Side-chain recognition between a nanobody and a PadR family regulator

The starting design is a 126-residue nanobody that sits against a PadR family transcription regulator from Halobacterium, touching it with all three complementarity-determining loops (CDRs). Every structure and outcome described here comes from computational prediction and assessment of the interface, not from measurement.

Target sequence: MSGETQSYPELPVSPRAVLPAFQMLSAPQRDTFVAVLQLVDDGTPPSGMRVVSRVERLGQPSSQQTIYRALSELQEYGYLRQFDGEGRAQQYVPTRNGVAAFWSAREMEARAVLS

Starting nanobody: QVQLQESGGGLVAAGGSLRLSCAASGNVFLIYEMGWYRQAPGKERELVASIDIEGSTNYADSVKGRFTISRDNAKNTVYLAMASLKPEDTAVYYCAALTARGLLRNYRKPGQFDYWGQGTQVTVSS

Residues are numbered sequentially along each chain, without an antibody scheme. In CDR3, Leu103, Leu104 and Tyr107 cover a helical target surface that includes Leu37, Val99 and Trp103, while Arg101 and Arg105 form salt bridges with target Asp41. In CDR1, Phe29 rests on target Pro45 and Glu33 pairs with target Arg96. CDR2 reaches the target's strand residues Arg81 and Phe83. Each variant is compared with the baseline, the best design so far, and only substitutions that improve on it are carried forward.

Y32D replaces a CDR1 tyrosine that only grazes the target from Val93 to Arg96. According to the prediction, the variant binds better than the starting design, and it becomes the baseline. Asp32 forms a salt bridge with target Arg96, and this second carboxylate near the arginine probably explains the gain. The nanobody also shifts, so that CDR1 takes over target Phe83 while CDR2 releases it and Arg81.

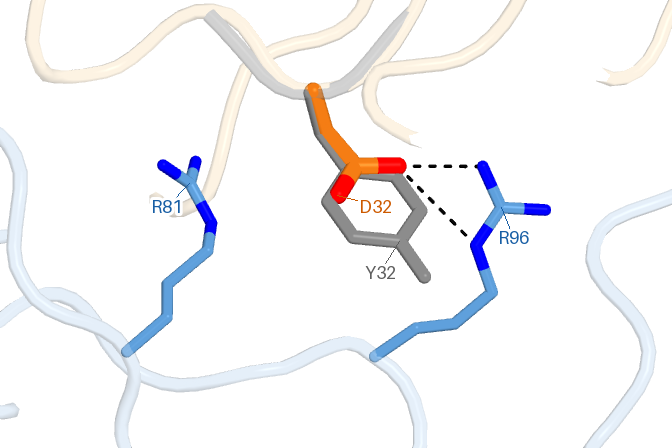
Y32D near target Arg81 and Arg96, with the old binder laid onto the new pose, the old side chain gray, the new one orange and target residues blue. In every panel, a dashed line is a polar contact in that particular model; the text follows the consensus of the predictions, so the two can differ.

G102V adds a side chain to a CDR3 glycine that has no lasting contact with the target. Judged against the baseline, it confers diminished predicted binding. Valine finds no partner either, and packing is lost elsewhere, including against target Val40 and Pro94. The loop may need the backbone freedom of glycine.

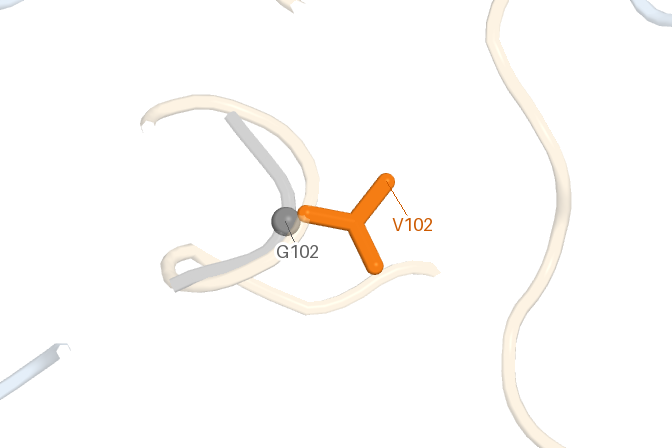
G102V, with no target residue close enough to be drawn.

L104K changes the CDR3 leucine that lies against target Leu37 and Trp103. Against the baseline, it is predicted to leave the nanobody a far poorer binder. Lysine keeps the backbone hydrogen bond to target Trp103 and pairs with Asp41, but the pose moves and binder Arg101 loses its own bridge to that aspartate. A rearranged ion pair apparently cannot repay the lost hydrophobic packing.

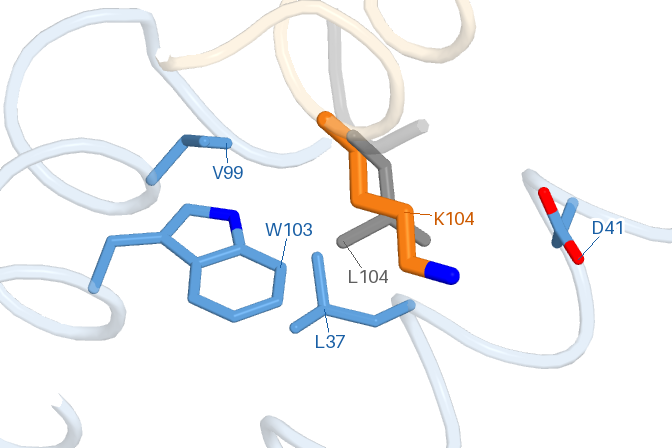
L104K with target Leu37, Asp41, Val99 and Trp103.

R105S exchanges a CDR3 arginine paired with target Asp41 for serine. In the model, the variant seems to bind less strongly than the baseline. Serine makes no persistent contact, which suggests that this salt bridge matters even with binder Arg101 engaging the same aspartate.

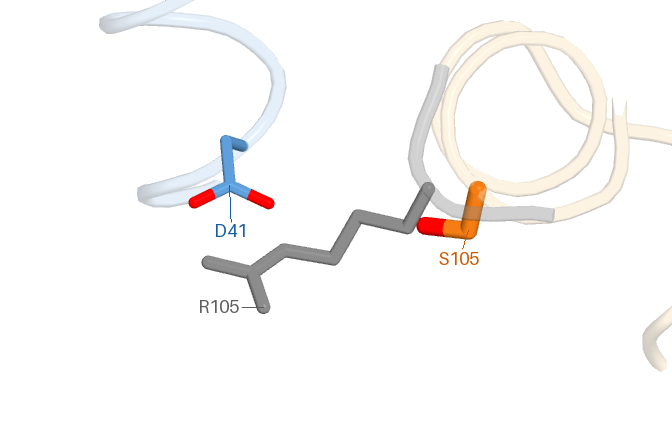
R105S with target Asp41.

E33Y puts tyrosine in place of the CDR1 glutamate that pairs with target Arg96. The prediction has this variant binding worse than the baseline. Tyrosine lies against target Leu11 and Arg96 and hydrogen bonds to the latter, while a shift restores CDR2 contacts at the expense of CDR1. A neutral hydrogen bond is probably an inadequate replacement for the charge pair.

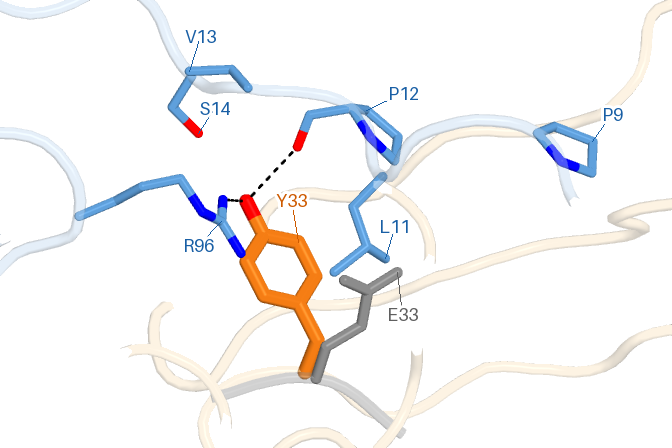
E33Y with target Pro9, Leu11 through Ser14, and Arg96.

N58W enlarges a CDR2 asparagine that brushes target Pro9. Relative to the baseline, it confers essentially no change in predicted binding. The tryptophan settles on no target residue, so its large surface appears to go unused.

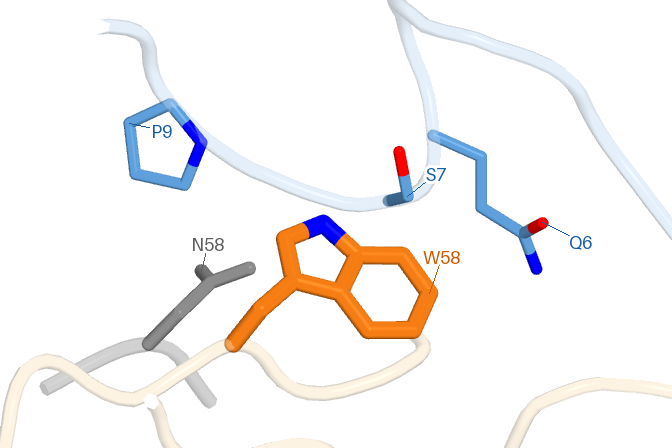
N58W with target Gln6, Ser7 and Pro9.

G111K replaces a CDR3 glycine whose backbone hydrogen bonds to that of target Pro9. The substitution is predicted to make the nanobody a better binder, and it joins Y32D in the baseline. Lys111 packs against target Tyr8, and in the adjusted pose binder Phe29 gains a backbone hydrogen bond to target Arg81 and binder Arg108 meets target Glu107, although some other contacts lapse. The lysine forms no salt bridge, so the benefit may come from packing and repositioning.

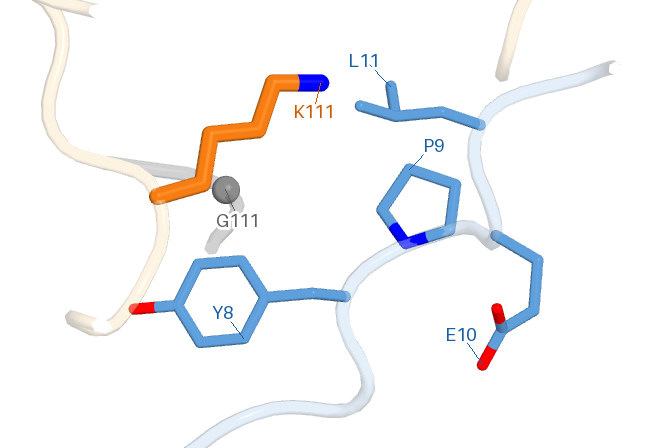
G111K with target Tyr8, Pro9, Glu10 and Leu11.

D32T exchanges the CDR1 aspartate paired with target Arg96 for threonine. It seems from the computation that the variant binds far less strongly than the baseline. Threonine only skims target Val93 and Pro94, and neighboring CDR1 contacts rearrange. The likely cause is loss of the charge pair, which a small polar side chain cannot supply.

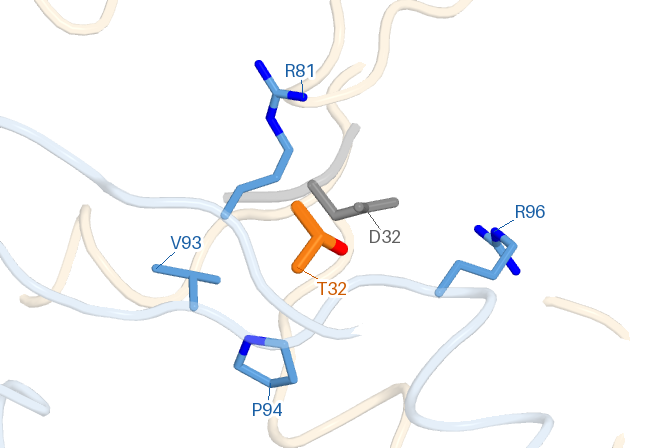
D32T with target Arg81, Val93, Pro94 and Arg96.

E54P alters a CDR2 glutamate that by now has only a glancing contact with target Ser14. According to the prediction, the variant binds much as the baseline does. The pose shifts and proline holds no contact. Having already left target Arg81, the glutamate presumably has little to lose.

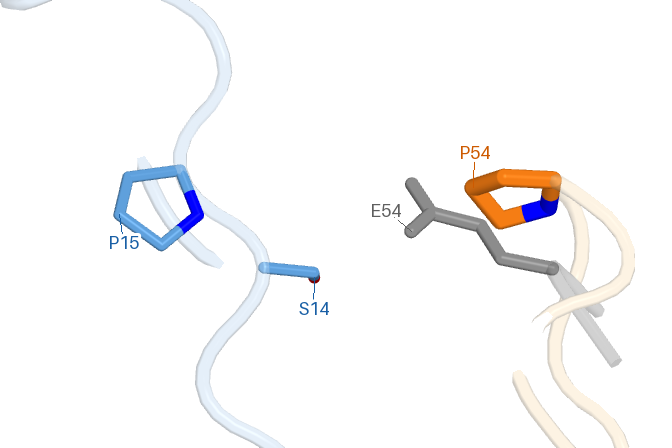
E54P with target Ser14 and Pro15.

P110L replaces a CDR3 proline lightly touching target Tyr8. Judged against the baseline, it confers weaker modelled binding. Leucine gains no regular partner, the nanobody moves, and its Phe29 loses the backbone hydrogen bond to target Arg81. Proline may contribute by restraining the shape of the loop.

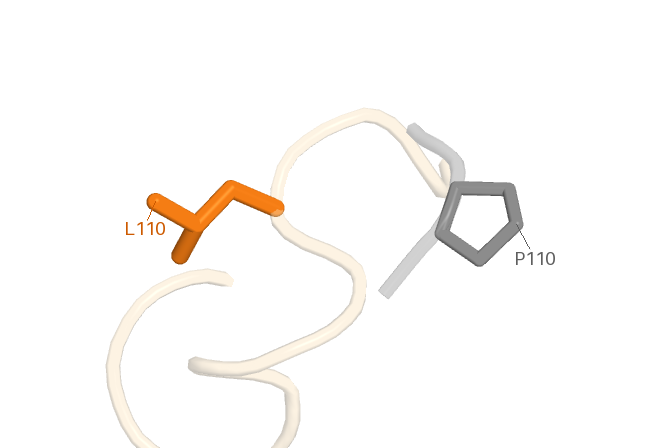
P110L, with the old binder laid onto the new pose and no target residue near enough to be drawn.

R101K changes a CDR3 arginine that engages target Asp41 through packing, a salt bridge and a hydrogen bond to its backbone. Against the baseline, binding is predicted to be about unchanged, so arginine stays. Lysine keeps the packing and hydrogen bond without the salt bridge. Those contacts may suffice while binder Arg105 still pairs with the carboxylate.

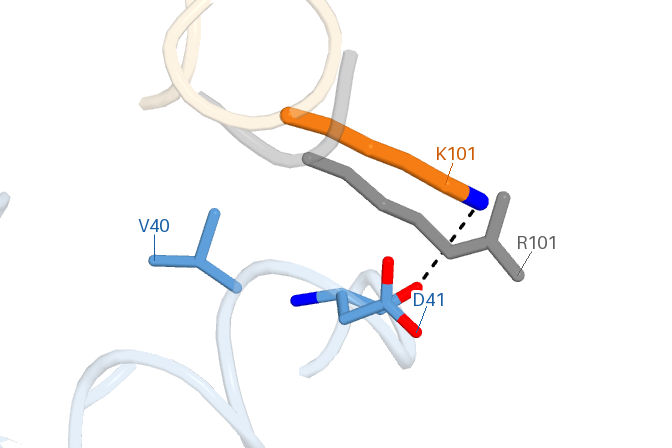
R101K with target Val40 and Asp41.

A100I enlarges a CDR3 alanine resting on target Pro94. In the model, the variant appears to bind more strongly than the baseline, and the substitution is carried forward. Isoleucine reaches target Val40 and Val99 as well as Pro94, probably filling a nonpolar space that alanine leaves open. As the pose adjusts, CDR1 regains contacts with target Gly43 and Thr44, while binder Phe29 gives up its hydrogen bond to target Arg81.

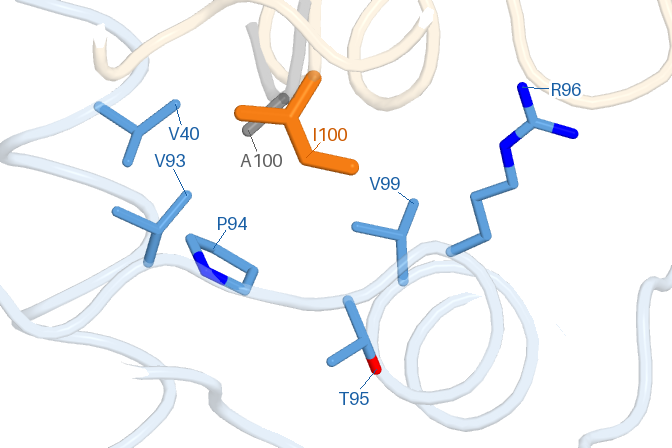
A100I with target Val40, Val93 through Arg96, and Val99.

D32L puts leucine in place of the CDR1 aspartate, which now both packs and pairs with target Arg96. The prediction has the variant binding far worse than the baseline. Leucine makes only marginal contact with target Pro94 and Arg96. Since tyrosine and threonine also fall short of aspartate, negative charge is the most plausible requirement here.

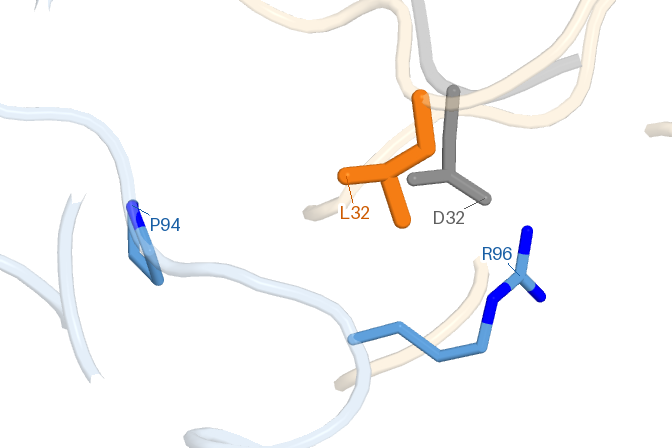
D32L with target Pro94 and Arg96.

K111L replaces the CDR3 lysine lying against target Tyr8. Compared with the baseline, it confers no appreciable change in predicted binding, and lysine is retained. Leucine packs against target Leu11 instead. Both residues can offer an aliphatic surface to the target's N-terminal loop, which may be what glycine lacks.

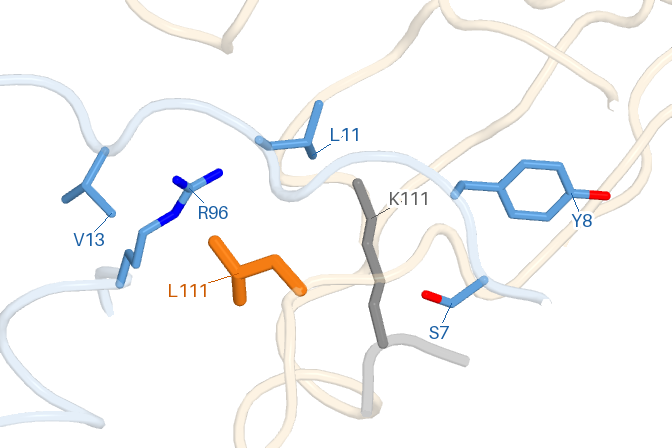
K111L with target Ser7, Tyr8, Leu11, Val13 and Arg96.

L104E introduces glutamate where the CDR3 leucine contacts target Leu37, Val99 and Trp103. It is predicted to leave the nanobody a poorer binder than the baseline. Of those partners glutamate keeps only Val99, and it lies near the like charge of target Asp41, which loses its salt bridges to binder Arg101 and Arg105. Repulsion may contribute, but the losses with either charge point to a need for nonpolar packing.

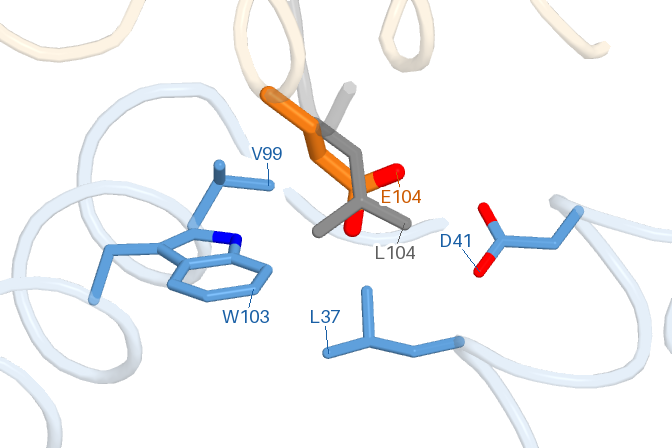
L104E with target Leu37, Asp41, Val99 and Trp103.

N58H changes the CDR2 asparagine, which now has no regular target partner. The modelled variant seems to bind about as strongly as the baseline. Histidine hydrogen bonds to the backbone of target Glu4, but a bond to a probably mobile chain end may be worth little.

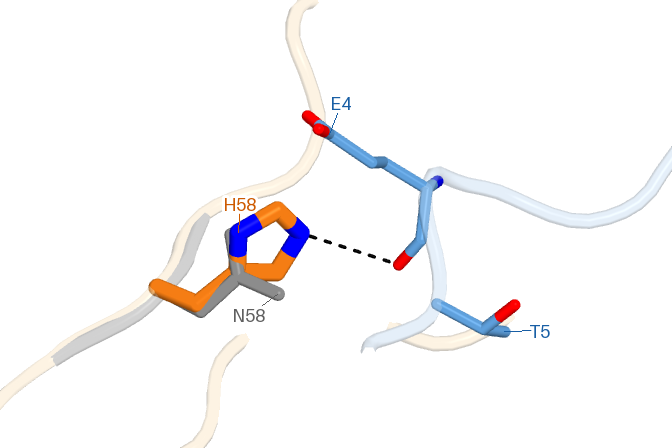
N58H with target Glu4 and Thr5, the old binder laid onto the new pose.

L103S shortens a CDR3 leucine that lies against target Tyr8 and Arg96. According to the prediction, the variant binds worse than the baseline. Serine scarcely reaches target Arg96 and Val99, and the altered pose brings binder Lys111 near the positive charge of Arg96. Lost packing is the likely cause, perhaps compounded by repulsion.

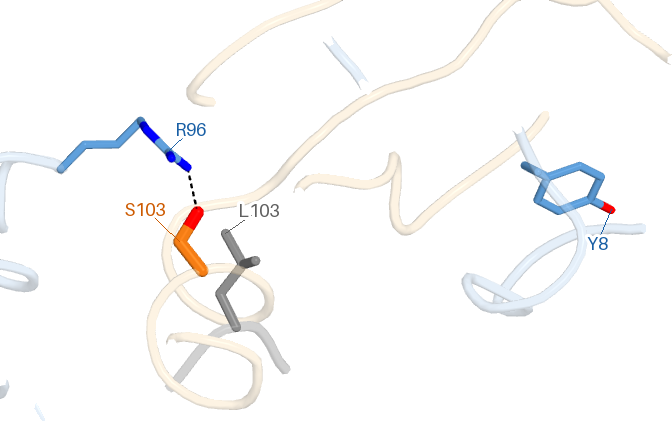
L103S with target Tyr8 and Arg96.

N58Y places tyrosine at the unengaged CDR2 asparagine. Judged against the baseline, it confers no clear change in computed binding. The pose shifts, but tyrosine finds no lasting contact. Together with tryptophan and histidine, it suggests that this position is peripheral.

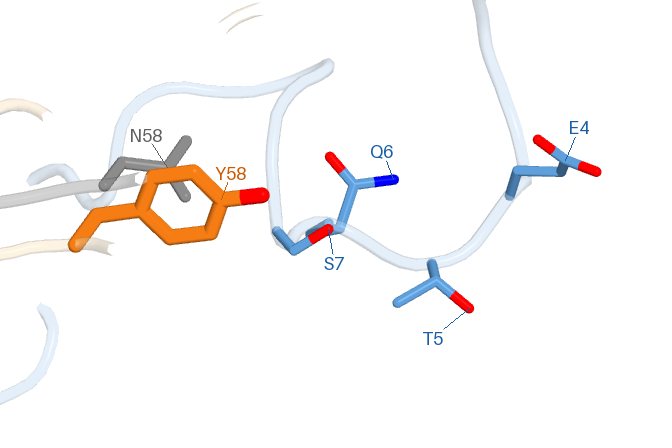
N58Y with target Glu4, Thr5, Gln6 and Ser7.

The best design overall is Y32D/A100I/G111K. It is predicted to bind far better than the starting nanobody, and its interface is modelled with confidence.

Final nanobody: QVQLQESGGGLVAAGGSLRLSCAASGNVFLIDEMGWYRQAPGKERELVASIDIEGSTNYADSVKGRFTISRDNAKNTVYLAMASLKPEDTAVYYCAALTIRGLLRNYRKPKQFDYWGQGTQVTVSS

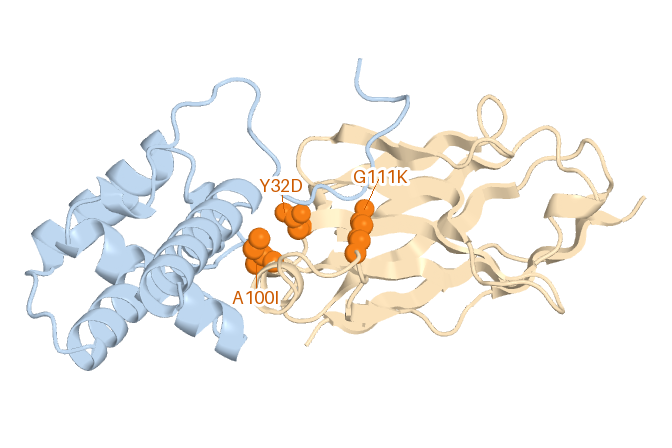
The whole final complex, with the target pale blue, the binder pale orange and the side chains that differ from the start as orange spheres.

The predictions favor a binder that combines nonpolar packing with complementary charges for target Arg96 and Asp41. The arginine is best met by acidic side chains at binder positions 32 and 33, with the largest losses following removal of Asp32. The aspartate is met by binder Arg105 and by either arginine or lysine at 101. The favored nonpolar residues are Ile100 against target Val40, Pro94 and Val99, Leu103 against target Tyr8 and Arg96, and Leu104 against target Leu37, Val99 and Trp103. At binder position 111, lysine and leucine serve about equally. Binder Phe29 and Tyr107 add aromatic packing in the final model, although no variant tests them.

The predictions disfavor a charge of either sign at binder position 104, neutral replacements at 32 or 33, and shortening 103 or 105 to serine. They also favor keeping binder Gly102 and Pro110, probably for the shape they give CDR3, while the substitutions tried at CDR2 positions 54 and 58 make little difference.